A tryptophan in a surface loop, right after a proline, was the landmark of this site, with helices running alongside it. The target was a Bacteroidales 2-amino-4-hydroxy-6-hydroxymethyldihydropteridine pyrophosphokinase, and our binder was an antibody Fv. Every structure and binding outcome here came from computation, and none was measured.

The target sequence: MIPEPQPVRVYLILGSNMGNRRRNLSTAVSLLVTQLAPWLFSDVRESEVLETEPWGMAPGSEPFLNQAISFETTVPPEPLLEVCKWVEQKLGRIAHEPEYDSEGRRIYRPRTIDIDIVLYGDRHVDTPALKIPHPQIEERDYAKRLLKQILY

The starting antibody: VH: QVQLPESGPRLVKPSETLSLTCSVSGESLKGKLEYFTWIRQHPGKGLEWIGNILTLGVTRYSPSLKTRLTISIDTSKNQFYLRLNSATAADTAVYYCARNGLLNEDSDQPEYAMDVWGQGTTVTVSS VL: DIVMTQSPLSLPVTPGEPASISCRSSQSLQNRYGKKQLDWYLQKPGQSPQLLIYLASKRFSGVPDRFSGSGSGTYFTLKISRVEAEDVGVYYCMQNLRAPYTFGQGTKVEIK

The predicted pose of the binder on its target:
């Protein structure tokens, strides 16, 4: 008999720098809640939305709007990553109509939302696909700021 | 067309394990973010939720059954399973499997509901 | 646990009449985004349940437009504008807001 796993508090950071950035954030959170609802064991906590300059990107890129969320779940880190990827892909399709070049070929655009799993309880995960704690937390003051608003 | 036939022994002796299989036909379980549900209906009574399983293998169980309950999935066989240990007469029921399909997929507010049900299988727990 | 209470439990009807079934929950079924986590199912005699309405008011594909759902908070209604003989069976509401997911007791609709 495998017992039901205990809920763990998970922290995500979402960012958007394309299209209606605030709507992208709220829609992404709604999609996450829809996908995870049977396995949520707490309310979702949300930080303020914080604007930051894009880093590592071409000049003229639109600034990011960023938000942290947290919730308790029994979903393990790897399946949780799959849900996050699904939301990124789904929102990319919702936010953009298909576009075609002059030869009728479909143009693919970058994703309108990024979702990072930042903390998963006290666990450390280090695989090619997933690193938790997220490596960029220590280098980004805005991430620490947002997480501090929703830490327990 | 998706179908969810249930199968398993119709008679289970007290203290033995109730084991059922839900076979999924008409779609592949791989690469989908949908979840499956076991529901039961006691004789002459209404419906009772038993538990869910996400195709990624994550489960959620009814608190009243969780100490005896295991739900599992085998995507290579396109099947998911119910095991209920230490059966008693109180477990006599019709057992249904159901798919929680993602509806409204073309909107920014897709929603899950049990859109496909198996035909049900009657399990009697008796000496 | 969220308790779901249906009324009436038995509803004899004449074909062509309207019918109305209510469902009351012990807690609000609106999630934090305002979505109403209430579904309706019909179990025809000798059959498994089938989905009629999801999100309180959205008709599932293939369900006739004589079926409509409404409500918010803790009170929800399923209406059949003109009952047909094929509509007999037991109607269940179900909340899917939080586990354990729970059903009403059922409303048996039958031709009198």

Numbering runs sequentially along each chain. H: and L: mark the antibody's heavy and light chains, and residues without a prefix are the target's. At the start, CDR-H2 gathered around that tryptophan, Trp39, and its neighbor Pro38, while CDR-H3 lay along the helix from Arg23 to Gln35.

We began with isoleucine in place of L:Tyr101, a CDR-L3 residue resting on Pro38. It scored below the starting design. The isoleucine found no lasting contact, which suggests that the proline was better served by a flat aromatic ring.

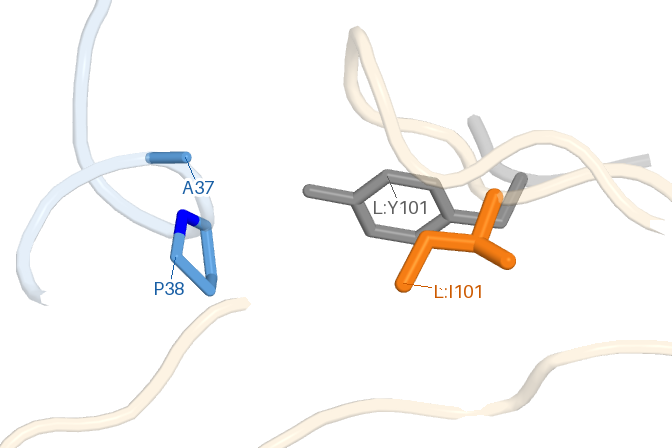
Isoleucine in place of L:Tyr101 near Ala37 and Pro38, with the old side chain gray, the new one orange and target residues blue. These views use one predicted model apiece and draw its polar contacts as dashes; the text counts only contacts that most of the models share.

Round two put aspartate in place of H:Asn52, isoleucine in place of H:Leu56, proline in place of H:Ser107 and glutamate in place of H:Asp108. The old residues had, respectively, grazed Pro38 and Trp39, packed against Pro79, brushed Ile94 and formed a salt bridge with Arg23. The predicted loss was large. The antibody could not be placed reliably on the target, so no contacts pointed to a cause.

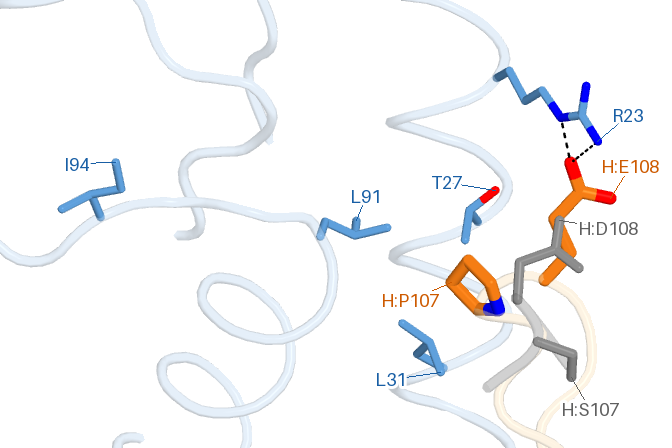
Glutamate in place of H:Asp108 and proline in place of H:Ser107, with Arg23, Thr27, Leu31 and Ile94.

Round three tried asparagine in place of H:Lys32, proline in place of H:Val58, lysine in place of L:Arg32 and phenylalanine in place of L:Tyr101. H:Lys32 had no stable partner, H:Val58 sat against Trp39, Val75 and Pro79, and L:Tyr101 covered Pro38. L:Arg32 paired with Glu46, leaned on Val44 and hydrogen-bonded to its backbone. Predicted affinity increased, making this the running best. The proline and phenylalanine kept their predecessors' partners, the lysine kept only the backbone bond, and the asparagine stayed unengaged. H:Asn52 now packed on Pro38, and L:Tyr33 on Glu46. Snugger packing may have helped, but no single change could be credited.

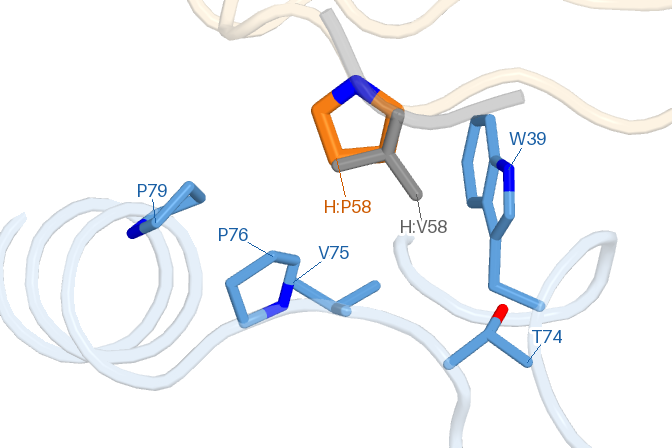
Proline in place of H:Val58, with Trp39, Val75, Pro76 and Pro79.

Next came glycine in place of H:Glu111, a CDR-H3 residue skimming Thr34, and tyrosine in place of L:Phe101, on Pro38. The pair was computed to be unfavorable. Glycine still only skimmed Thr34, tyrosine made just glancing contact with Ala37 and Pro38, and H:Asn52 let go of Pro38 and Trp39. The added hydroxyl may have disturbed this nonpolar corner, though the glycine could have contributed.

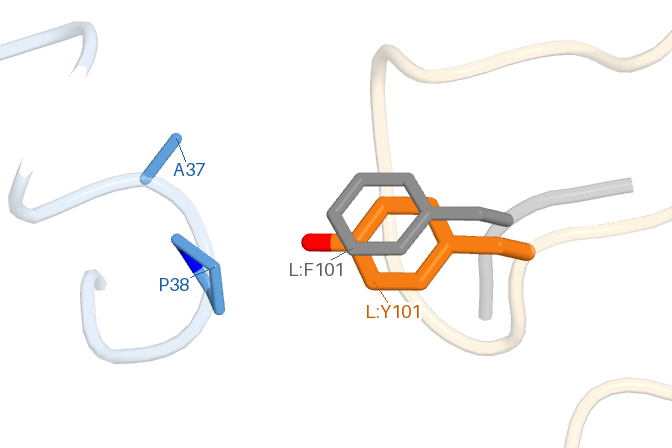
Tyrosine in place of L:Phe101, beside Ala37 and Pro38.

In round five we had glutamine in place of H:Glu111, at the fringe of Thr34, and arginine in place of L:Lys35, which hydrogen-bonded to Ser30 from CDR-L1. The design scored above the running best and replaced it. Arginine preserved the Ser30 bond, while both the glutamine and the backbone of H:Tyr112 bonded to Thr34. Those bonds, or the removal of a negative charge, might explain the gain.

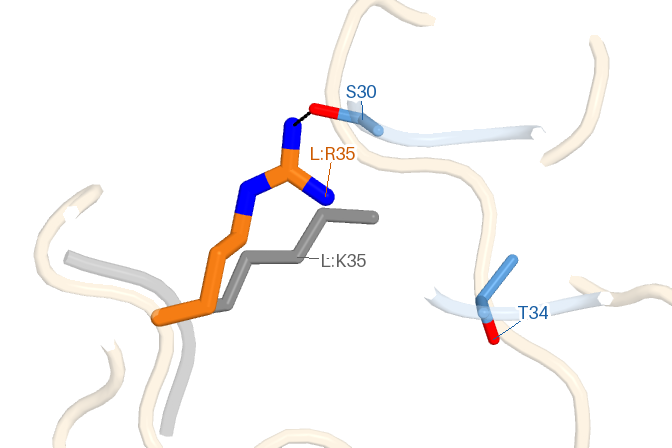
Arginine in place of L:Lys35, near Ser30 and Thr34.

Round six brought isoleucine in place of H:Pro58, against Trp39, Val75 and Pro79, and histidine in place of H:Pro110, against Thr27 and Leu31. Predicted affinity decreased. Isoleucine traded Val75 for Pro76, and histidine hydrogen-bonded to Ser30 and the Leu31 backbone. But H:Leu102 came off Leu31, H:Asp108 stopped packing on Arg23, and the H:Tyr112 backbone bond to Thr34 disappeared. The histidine may have won its contacts by displacing the rest of CDR-H3.

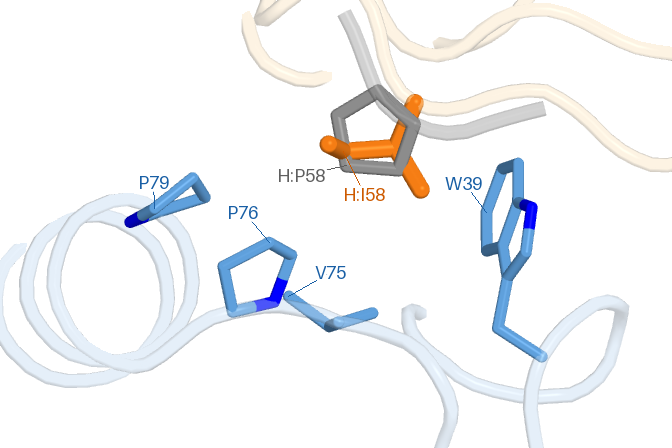
Isoleucine in place of H:Pro58, with Trp39, Val75, Pro76 and Pro79.

Then came valine in place of H:Pro58, in the same hydrophobic patch, and tyrosine in place of H:Gln111, which bonded to Thr34. The design scored about level, so the running best stood. Valine held the patch and added Pro76, while tyrosine only brushed Thr34. Unless the effects canceled, neither the proline nor the glutamine's bond was essential.

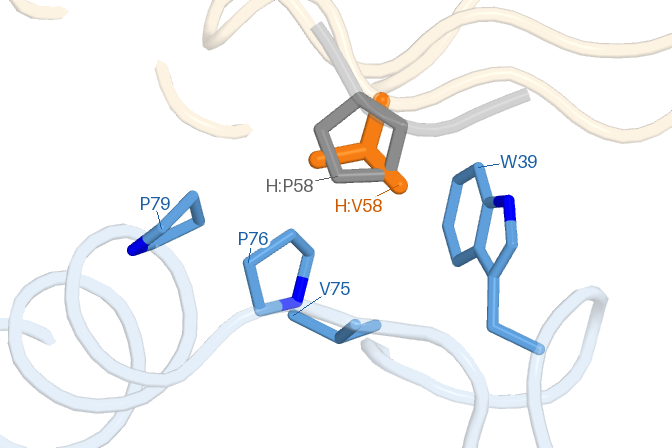
Valine in place of H:Pro58, with Trp39, Val75, Pro76 and Pro79.

Round eight was a single change, valine in place of H:Tyr112, whose ring lay on Thr34 and Gln35 and hydrogen-bonded to the latter. It gave a predicted gain and became the running best. Valine gave up Gln35 but kept the packing and backbone bond at Thr34. H:Leu33 and H:Tyr35 of CDR-H1 now packed on Gln35, and H:Leu102 reached Lys90. The smaller side chain probably let its neighbors settle closer.

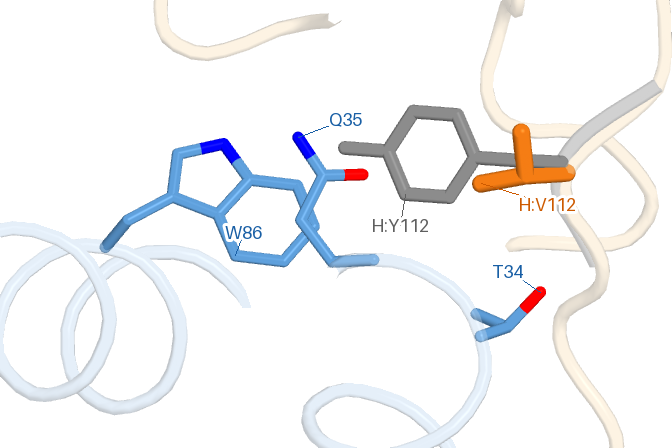
Valine in place of H:Tyr112, with Thr34, Gln35 and Trp86.

Round nine paired isoleucine in place of H:Leu54, on Trp39, with leucine in place of H:Ser107, which grazed Thr27. This scored below the running best. Isoleucine stayed on Trp39, and leucine only brushed Thr27, Leu31 and Leu91. Meanwhile H:Leu102 and H:Glu105 lost Lys90, and H:Pro110 lost Thr27, so the bulkier residue at H:107 may have shifted its loop.

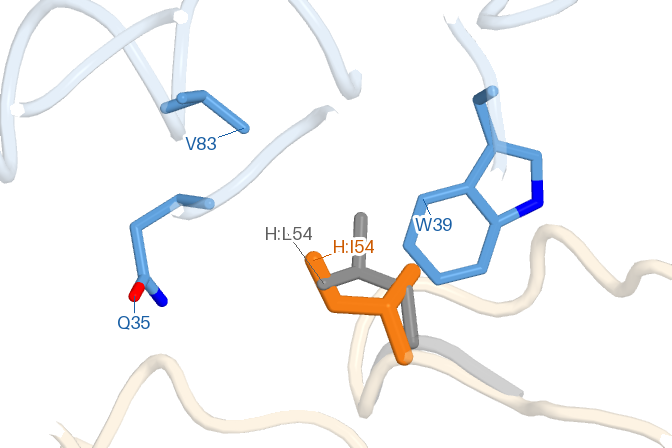
Isoleucine in place of H:Leu54, with Gln35, Trp39 and Val83.

We moved on to phenylalanine in place of H:Tyr35, which packed on Gln35, Pro38 and Trp39, and leucine in place of H:Glu105, the salt-bridge partner of Lys90. Predicted affinity held about steady, and neither was kept. The ring retained its partners, and leucine merely grazed Leu31. Both the hydroxyl and the salt bridge appeared dispensable.

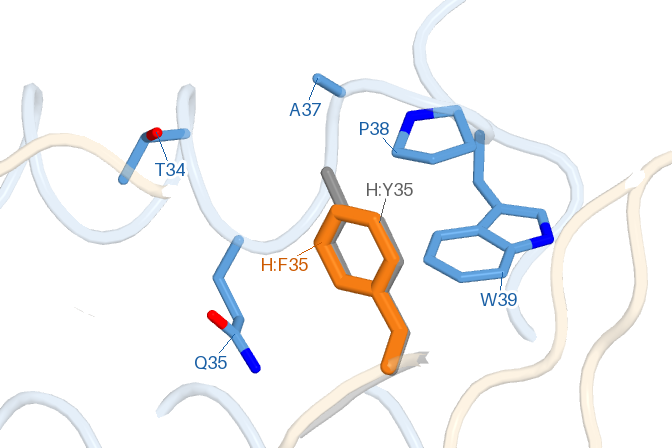
Phenylalanine in place of H:Tyr35, with Gln35, Pro38 and Trp39.

Round eleven tested glutamine in place of H:Leu54, on Trp39, and histidine in place of L:Tyr33, which packed on Val29 and Glu46 and hydrogen-bonded to the latter. The pair was computed to be neutral and was set aside. Glutamine still lay on Trp39, and histidine held Glu46 but not Val29. L:Arg98 gained a salt bridge to Asp43 while L:Arg35 lost Ser30, among several exchanges that may have balanced out.

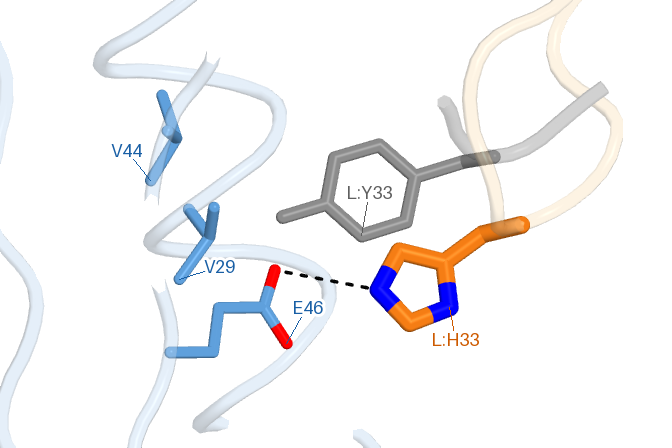
Histidine in place of L:Tyr33, with Val29, Val44 and Glu46.

Round twelve introduced arginine in place of H:Leu54, again on Trp39, and lysine in place of H:Tyr61, which lightly touched Glu4. Predicted affinity decreased sharply. Arginine stayed on Trp39 and bonded to the Gln35 backbone, and lysine engaged Glu4, but H:Pro58 lost Pro79 and H:Leu33 lost Gln35. Since glutamine had been tolerated at H:54, a long, charged side chain in this greasy spot was a plausible cause, though the lysine could not be excluded.

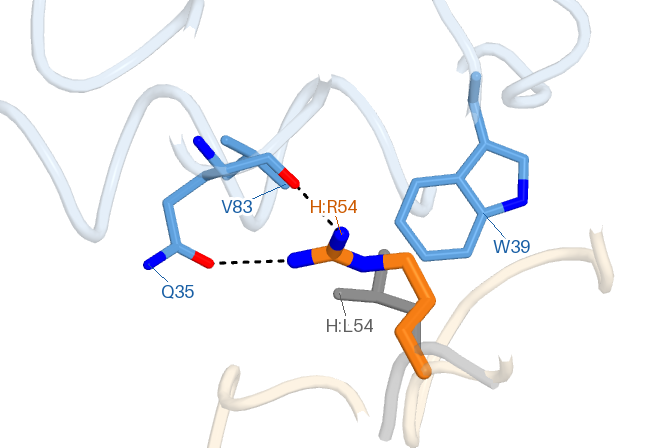
Arginine in place of H:Leu54, with Gln35, Trp39 and Val83.

Round thirteen combined glutamine in place of H:Glu34, glutamate in place of H:Asp108, glycine in place of H:Gln111 and aspartate in place of L:Asn31. The old residues had, in order, brushed Gln35, paired with Arg23, bonded to Thr34 and made no steady contact. The design scored about the same and was not adopted. Glutamate kept the Arg23 salt bridge, and H:34 and L:31 remained peripheral. Thr34 lost its bonds to H:111 and H:Val112 but gained one from L:Arg35, perhaps in compensation.

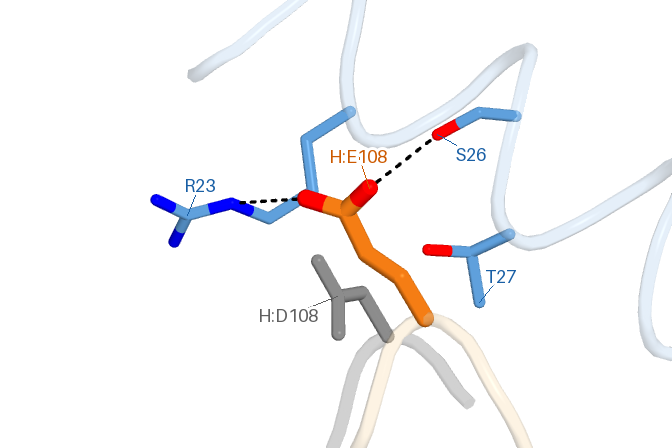
Glutamate in place of H:Asp108, with Arg23, Ser26 and Thr27.

Round fourteen put alanine in place of L:Arg35, the hydrogen-bond partner of Ser30. There was no clear predicted gain or loss, and the arginine stayed. Alanine made no lasting contact, so the Ser30 bond apparently contributed little.

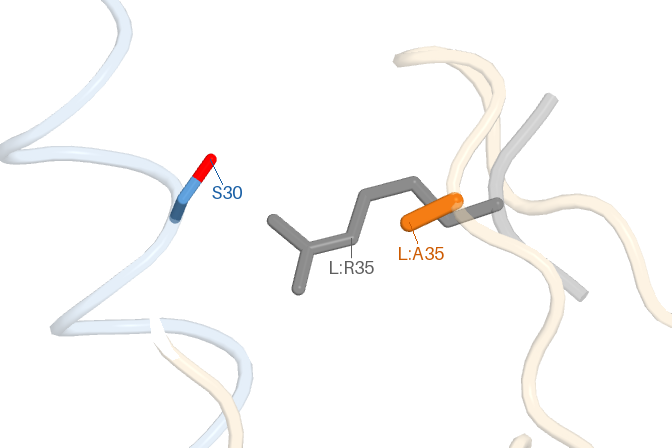
Alanine in place of L:Arg35, near Ser30.

The overall best was therefore the design from round eight, which scored far above the start and had a confidently predicted interface. It carried the changes H:Asn32, H:Pro58, H:Gln111, H:Val112, L:Lys32, L:Arg35 and L:Phe101.

Its sequence: VH: QVQLPESGPRLVKPSETLSLTCSVSGESLKGNLEYFTWIRQHPGKGLEWIGNILTLGPTRYSPSLKTRLTISIDTSKNQFYLRLNSATAADTAVYYCARNGLLNEDSDQPQVAMDVWGQGTTVTVSS VL: DIVMTQSPLSLPVTPGEPASISCRSSQSLQNKYGRKQLDWYLQKPGQSPQLLIYLASKRFSGVPDRFSGSGSGTYFTLKISRVEAEDVGVYYCMQNLRAPFTFGQGTKVEIK

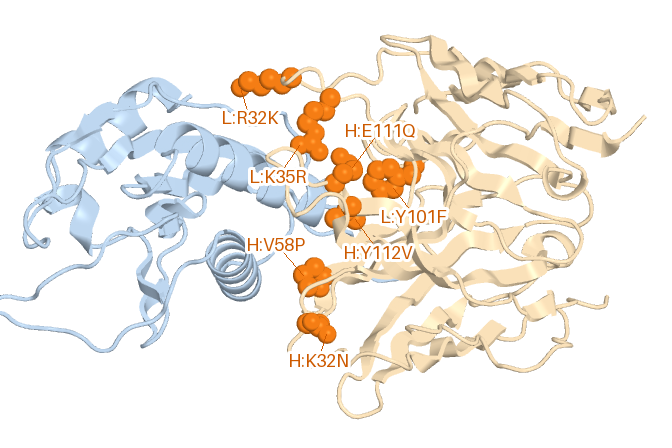
The final complex, with the target pale blue, the antibody pale orange and side chains that differ from the start as orange spheres.

So what did this target want? The predictions favored close, largely nonpolar packing around Pro38 and Trp39: aromatic rings at L:101, preferably phenylalanine, and at H:35, an uncharged residue such as leucine at H:54, and a compact proline or valine at H:58. H:Thr59 and H:Arg60 added hydrogen bonds to this loop, and H:Leu33 and H:Leu102 covered Trp86, though these four were never varied.

Along the helix, the predictions favored valine over tyrosine at H:112, against Thr34, and the best design retained proline at H:110 and an acid at H:108 facing Arg23. Side-chain bonds to Ser30, Thr34 and Lys90 looked negotiable. The clearest thing to avoid was trading the ring at L:101 for isoleucine. Arginine at H:54 and bulkier residues at H:107 or H:110 were also suspect, though each was tried only alongside other changes. Throughout, a new hydrogen bond seemed worth little if the surrounding packing suffered.